# Editing a minibinder against a Bacillota alpha/beta hydrolase

The starting design was a helical minibinder of 74 residues, directed at an alpha/beta hydrolase from Bacillota, possibly one domain of it.

Target: MKPGIAVCFPGTGFTCKEALFERLASDFSARGYDVVRLDFSHIPFREIESLEEAIAVAQRAVKRQLSHIVFSEYADIVFVSKSLGTILAAQVERENDLKPRQLFLTPLNRTLMLIRPETRVIAMALGTQDRFLSGRALTSFCEPRGINYCLIEGVNHSLKDDQNAARTLQIIEQIATLCN

Starting design: MTLRELLRGLTVDEAADRVAALPPSALDDAVAEISNPSGDDEEDEDRNARLQPAFADRYEARYRERHGRMPPDL

Computed backbone of the complex, before any changes:
Amino acid sequence: MKPGIAVCFPGTGFTCKEALFERLASDFSARGYDVVRLDFSHIPFREIESLEEAIAVAQRAVKRQLSHIVFSEYADIVFVSKSLGTILAAQVERENDLKPRQLFLTPLNRTLMLIRPETRVIAMALGTQDRFLSGRALTSFCEPRGINYCLIEGVNHSLKDDQNAARTLQIIEQIATLCN
Amino acid sequence: MTLRELLRGLTVDEAADRVAALPPSALDDAVAEISNPSGDDEEDEDRNARLQPAFADRYEARYRERHGRMPPDL
Repeated sequence: MKPGIAVCFPGTGFTCKEALFERLASDFSARGYDVVRLDFSHIPFREIESLEEAIAVAQRAVKRQLSHIVFSEYADIVFVSKSLGTILAAQVERENDLKPRQLFLTPLNRTLMLIRPETRVIAMALGTQDRFLSGRALTSFCEPRGINYCLIEGVNHSLKDDQNAARTLQIIEQIATLCN
Repeated sequence: MTLRELLRGLTVDEAADRVAALPPSALDDAVAEISNPSGDDEEDEDRNARLQPAFADRYEARYRERHGRMPPDL
């Protein structure tokens, strides 16, 4: 039995090379987890007309990149996902009858529609300036369901502050501690 | 000229539609303004508190309507 696997689900532009994903992947790797970083660099998202189409294309890529993984060999399964990736991570859980612990970074309305009572949510993180999901929508979803959430004041969908590197590191640290 | 001046006289729903119709280059500034109002008017702060969630609910659909594609950076 392998100790664990962490799968990182990127967004359309927020790739698994971003500092936040690198920190999270590094933390799980230090705990003896295998780490899988999904790669959507081959998908021309800017040419895709609808979120539904983007989901379908990305879903095929996810299935290909995860096809060799035997999840039952791992004692712990963790999904860390961002934006579009949060939809895909929730879909993989449902479609493969998996029980991962999930960290959802900047979840979307479509993500919330996929969360089930049995979904094991570590937390949902969102900036208060996020243009895709309001903090109120997130808290109204999470609080009745007992789901942990983290609202990060003054940041947008990127979860960083390009004008303040120290703030960006603080945000990364804050989010990383959710997985402790 | 402030976003508040641009949106004066609009209902929350009308303002949300107007902000959601802004070009991508203007959206981050607009969202920052409605999320962290630096107004000297509590009415503007109350309005913006209702405006931000109304905008977020509309953004994806209006972006697709205007540009024929999903928003970037998802």

All structures and effects on binding are a model's predictions, presumably reasonable guesses, and none was measured.

The binder's helices lay against the target loop running from Gln129 to Ser134, where binder Asp28 formed a salt bridge with target Arg131. The binder's tail made backbone hydrogen bonds to the target and packed against it through Met70, Pro71 and the terminal Leu74. Edited residues below always belong to the binder, and the incumbent is the best design at each stage.

## Candidate 1

The edits were histidine in place of Ala32, which grazed target Gln129, and serine in place of Leu74, which rested on target Leu108 and Phe132. The predicted effect on binding was unfavorable. No reliable pose emerged, perhaps because small, polar serine cannot replace leucine's hydrophobic packing.

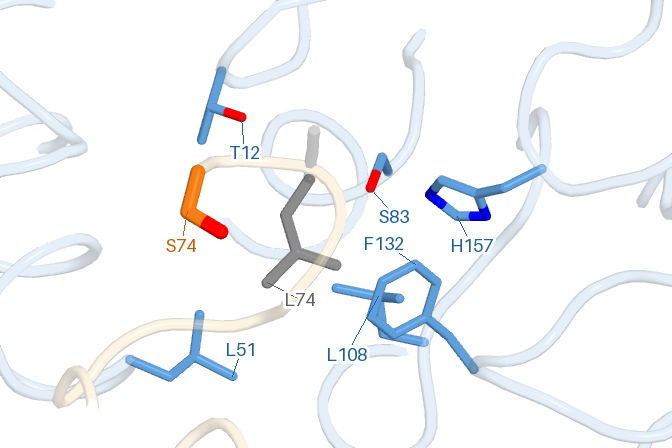
Serine in place of Leu74, overlaid on the incumbent's pose near target Leu108 and Phe132, with the old side chain gray, the new orange and target residues blue. Each close-up shows one of several predicted models, with close polar atoms joined by dashes; some don't hold up in repeat predictions, and the text doesn't count them.

## Candidate 2

This candidate had aspartate in place of Asn36, arginine in place of Pro53 and isoleucine in place of Leu74. On the target, Asn36 had skimmed Gln129 and Glu153, Pro53 had touched Ser134, and Leu74's backbone had bonded to Thr12, Ser83 and Leu84. Modelled affinity sank below the incumbent's. Placement was uncertain, but isoleucine's branching near the backbone might have disturbed those hydrogen bonds.

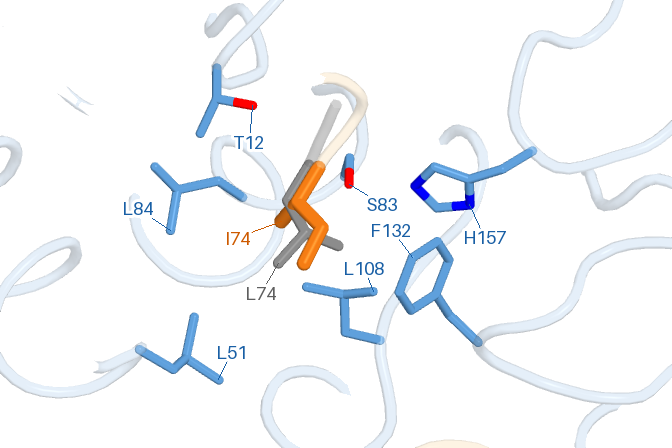
Isoleucine in place of Leu74, near target Thr12, Ser83 and Leu84.

## Candidate 3

Isoleucine went in place of Ser35, arginine in place of Gln52 and methionine in place of Ala56. The originals had respectively brushed target Thr128 and Gln129, hydrogen-bonded to target Asp130, and nestled against target Leu133 and Ser134. Predicted affinity went down. The pose was unresolved, and larger side chains may have crowded the target loop.

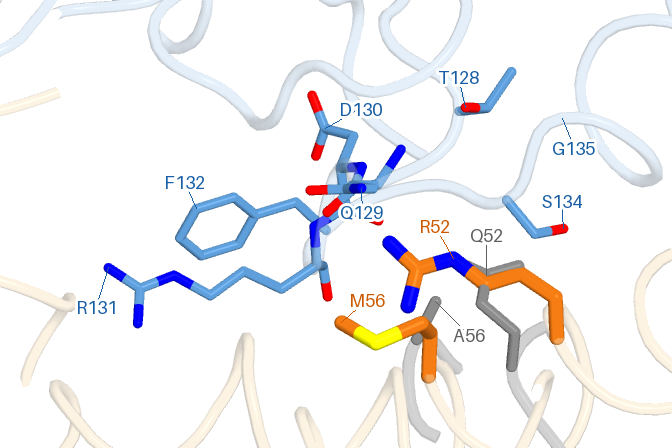
Arginine in place of Gln52 and methionine in place of Ala56, overlaid near target Asp130 and Ser134.

## Candidate 4

The edits were tyrosine in place of both Ala32 and Pro71, and threonine in place of Gln52. Pro71 had leaned on target Phe132, and Gln52 had reached target Asp130's backbone. The binder's computed hold loosened. No clear arrangement emerged, though threonine may have been too short for glutamine's hydrogen bond.

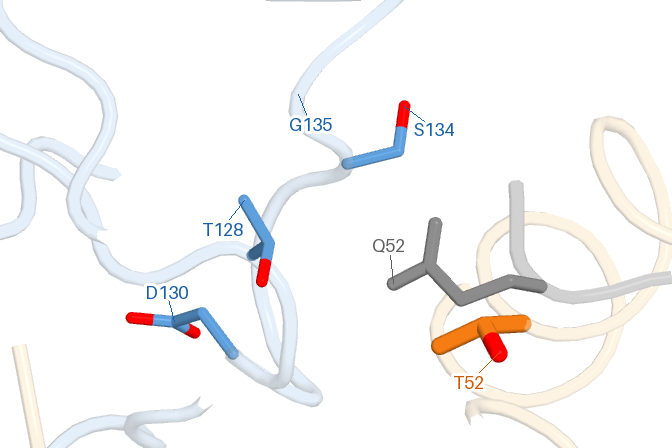
Threonine in place of Gln52, overlaid near target Asp130 and Ser134.

## Candidate 5

Leucine went in place of Pro53, beside target Ser134, and asparagine in place of Arg69, near the like-charged target Arg46. Predicted engagement waned. The binder found no dependable position, so any relief of repulsion may have been outweighed by losing proline's rigidity between helices.

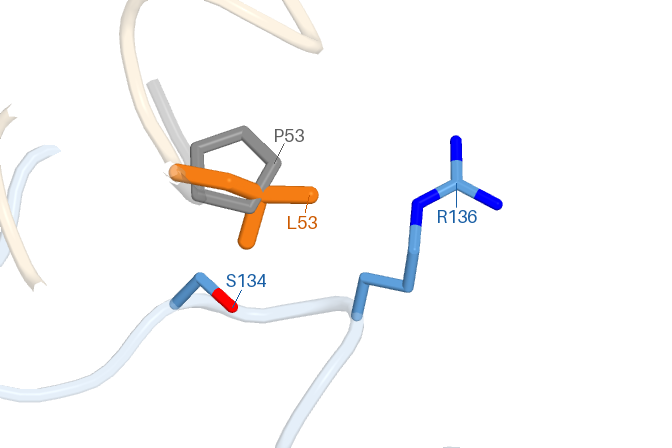
Leucine in place of Pro53, overlaid near target Ser134 and Arg136.

## Candidate 6

Tyrosine in place of Ala32, near target Gln129, accompanied serine in place of Asp73, whose backbone bonded to target Thr12. The call on predicted binding was unfavorable. There were no trustworthy contacts to explain it.

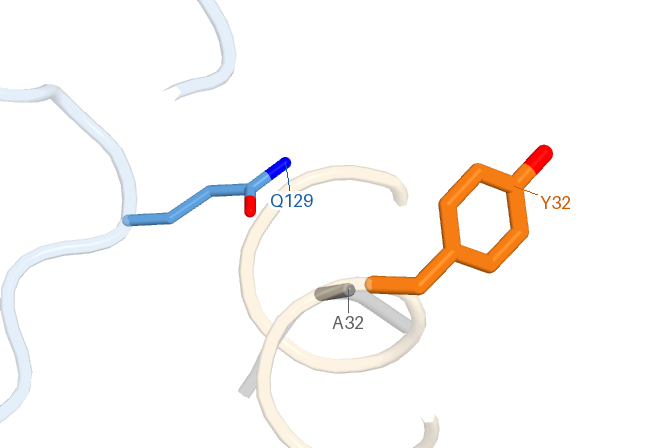
Tyrosine in place of Ala32, overlaid near target Gln129.

## Candidate 7

The edits were glycine in place of Ala56, which sat against target Leu133 and Ser134, and leucine in place of Met70. Methionine had contacted target Phe45, Ser50 and Ala54, with backbone bonds to target Ile48 and Glu49. Modelled affinity rose above the incumbent's, and both edits were carried forward.

Leu70 kept the bond to target Ile48 and packed against target Ile48, Ser50 and Leu51, while Gly56 only grazed target Arg131 and Phe132. Binder Asp28 traded its salt bridge for a hydrogen bond to target Asn156, and binder Val31 and Asp57 gained contact with target Arg131 and Asn109, respectively. Losing a methyl group may have let the helices resettle, or leucine may have better suited the largely hydrophobic patch.

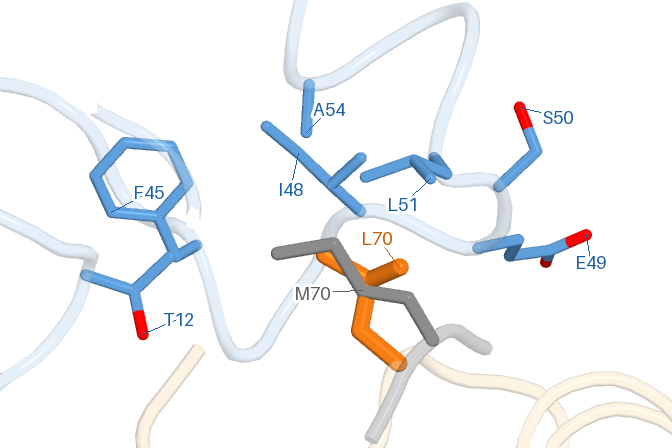
Leucine in place of Met70, near target Ile48, Ser50 and Leu51.

## Candidate 8

Threonine went in place of Gln52, by now bonded to target Arg136, and serine in place of Tyr59, which lay across target Arg131 and Phe132 and hydrogen-bonded to the arginine. The predicted hold was far looser. No pose was well defined, plausibly because the shorter side chains could not reach these partners.

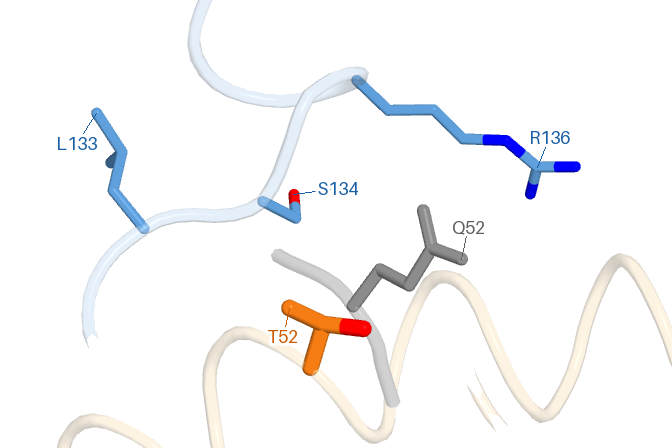
Threonine in place of Gln52, overlaid near target Ser134 and Arg136.

## Candidate 9

This candidate had glycine in place of Ser35, tyrosine in place of Phe55 and glutamate in place of Arg64. The originals had respectively bonded to target Thr128, skimmed target Arg131, and rested on target Glu49 and Ser50. Computed engagement waned sharply. The geometry was uncertain, but losing serine's hydroxyl or bringing an acid near target Glu49 could have contributed.

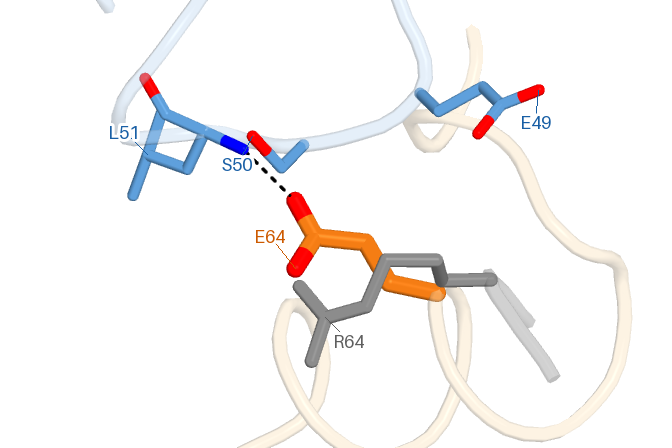
Glutamate in place of Arg64, near target Glu49 and Ser50.

## Candidate 10

The edits were alanine in place of Asn48, proline in place of Leu70 and leucine in place of Asp73. Asn48 had brushed target Arg136, while Leu70 and Asp73 had made backbone bonds to target Ile48 and His157. The binding prediction was strongly unfavorable. The binder could not be placed reliably, and proline, rigid and lacking an amide hydrogen, may have distorted its tail.

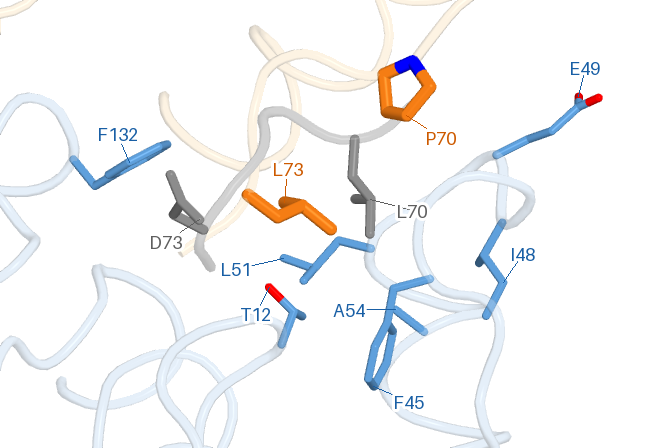
Proline in place of Leu70 and leucine in place of Asp73, near target Phe45 and Ile48.

## Candidate 11

Alanine went in place of both Gly56 and Arg69, and arginine in place of Glu60. Glu60 had packed against target Leu51, whereas the others made only glancing contacts. Expected affinity sank far below the incumbent's. No settled pose emerged, and although the restored methyl may have mattered, its effect was not isolated.

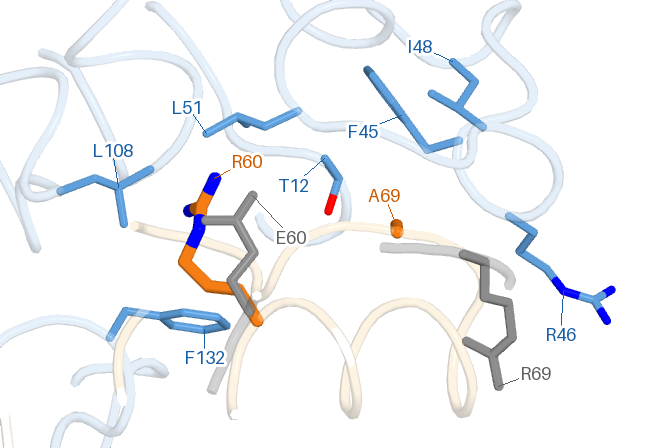
Arginine in place of Glu60 and alanine in place of Arg69, overlaid near target Arg46 and Leu51.

## Candidate 12

This candidate had isoleucine in place of Gln52, proline in place of Leu70 and phenylalanine in place of Leu74. Their target partners had included Arg136, Ile48 and Leu108, respectively. Predicted affinity went down steeply. With the pose unresolved, lost hydrogen bonding and an oversized terminal ring were both possible causes.

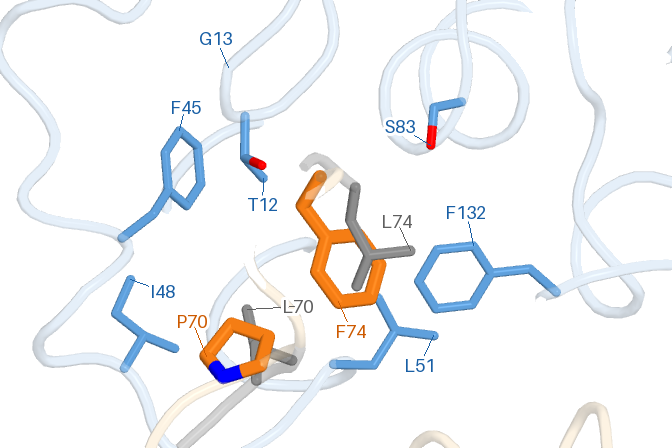
Phenylalanine in place of Leu74 and proline in place of Leu70, overlaid near target Thr12, Ile48 and Phe132.

## Candidate 13

The edits were arginine in place of Gly9, methionine in place of Arg64 and histidine in place of Gly68. Gly9 had no consistent partner, Arg64 had rested on target Glu49 and Ser50, and Gly68 had grazed that glutamate. The modelled hold was far tighter, and all three edits were carried forward.

Met64 packed against target Ser50 and Leu51, while Arg9 and His68 gained no contacts. Binder Leu27, Pro53 and Leu70 picked up target Arg131, Arg136 and Phe45, respectively, and binder Glu60 and Leu70 left target Leu51. Flexible, nonpolar methionine covering that leucine was a plausible explanation, though no edit was tested alone.

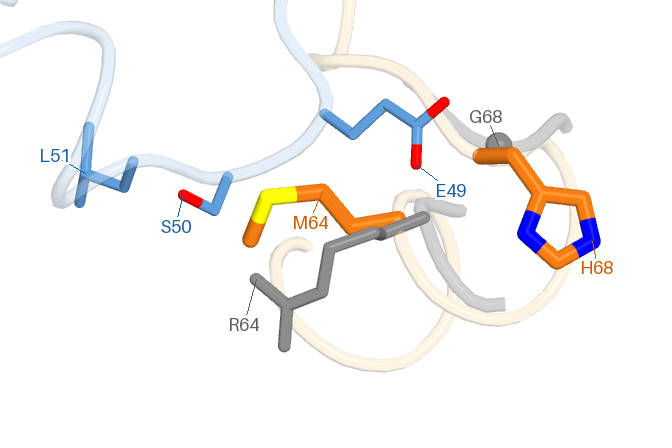
Methionine in place of Arg64 and histidine in place of Gly68, near target Glu49, Ser50 and Leu51.

## Candidate 14

Glutamate went in place of Asp28, aspartate in place of Glu45 and proline in place of Phe55. The originals had respectively hydrogen-bonded to target Asn156, formed a salt bridge with target Arg136, and skimmed target Arg131. Predicted engagement waned greatly. Placement was unclear, but the acids' altered reach or a proline-strained helix could have been responsible.

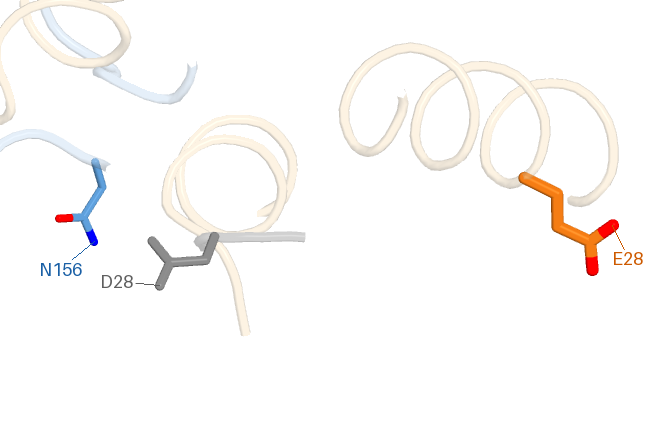
Glutamate in place of Asp28, overlaid near target Asn156.

## Candidate 15

The edits were phenylalanine in place of Leu27, which leaned on target Arg131, and threonine in place of Ser35, which bonded to target Thr128's backbone. The call on computed binding was strongly unfavorable. Both contacts survived and Thr35 also touched target Ser134, but binder Pro53 lost target Arg136. These small shifts did not readily explain so large a drop.

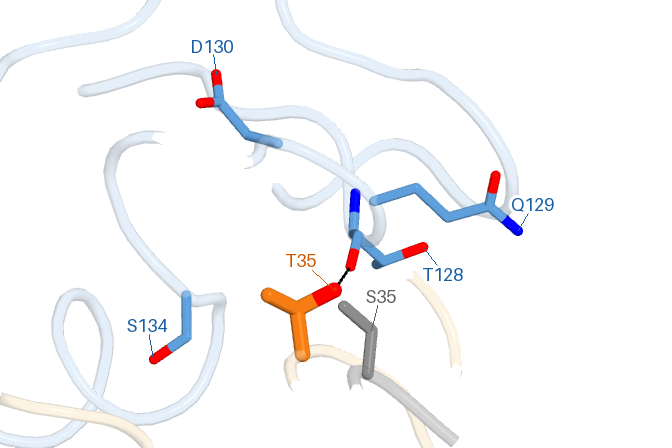
Threonine in place of Ser35, near target Thr128 and Ser134.

## Candidate 16

Isoleucine went in place of Gln52 and glutamate in place of Pro53, both of which had packed against target Arg136. Modelled affinity fell far below the incumbent's. No credible pose showed glutamate pairing with that arginine, and the turn may have depended on proline.

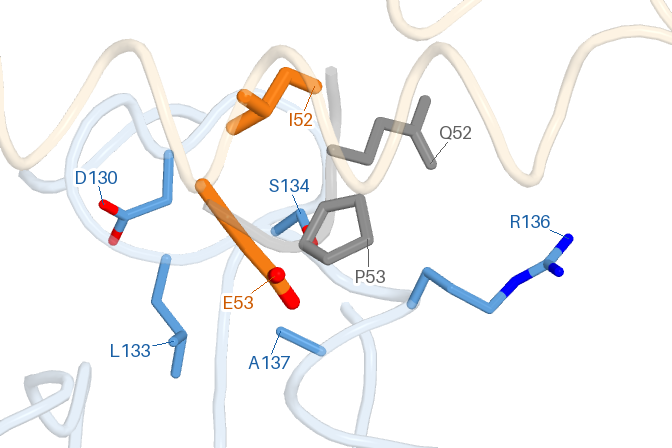
Isoleucine in place of Gln52 and glutamate in place of Pro53, near target Ser134 and Arg136.

## Candidate 17

This candidate had arginine in place of Pro53, proline in place of Leu70 and leucine in place of Asp73. Their target partners had included Arg136, Ile48 and His157, respectively. Predicted affinity went down sharply. The pose was indeterminate, with repulsion from target Arg136 and a distorted tail both plausible.

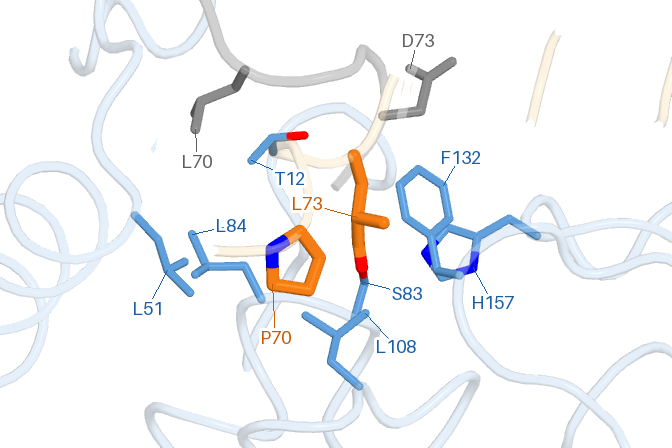
Leucine in place of Asp73 and proline in place of Leu70, near target Thr12, Leu51 and His157.

## The resulting design

Candidate 13 was the best overall, with a confidently modelled interface and far better predicted binding than the start. It carried Arg9, Gly56, Met64, His68 and Leu70.

Final design: MTLRELLRRLTVDEAADRVAALPPSALDDAVAEISNPSGDDEEDEDRNARLQPAFGDRYEARYMERHHRLPPDL

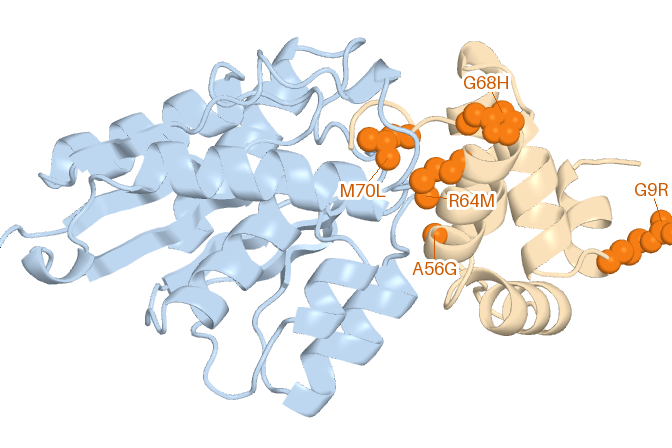
The final complex, with the target pale blue, the binder pale orange and side chains differing from the start as orange spheres.

## What the target wanted

The predictions favored a tail combining backbone hydrogen bonds with aliphatic packing: binder Leu74 against target Leu108 and Phe132, and binder Leu70 against target Phe45, Ile48 and Ala54. Nearby, they favored a nonpolar side chain at binder position 64, over target Leu51.

Along the target loop, the preferred design placed aromatic Tyr59 across target Arg131 and Phe132, with aliphatic Leu27 and Val31 also against the arginine and minimal bulk at binder position 56. The binder's short polar Asp28, Ser35 and Asp57 bonded to target Asn156, Thr128 and Asn109, while its acidic Glu45, together with Gln52 and Pro53, met target Arg136.

The predictions disfavored every candidate that replaced binder Gln52, Pro53, Asp73 or Leu74, or put proline at position 70. Because edits always came in groups, these are combinations to avoid, and the cost of each edit remains an inference.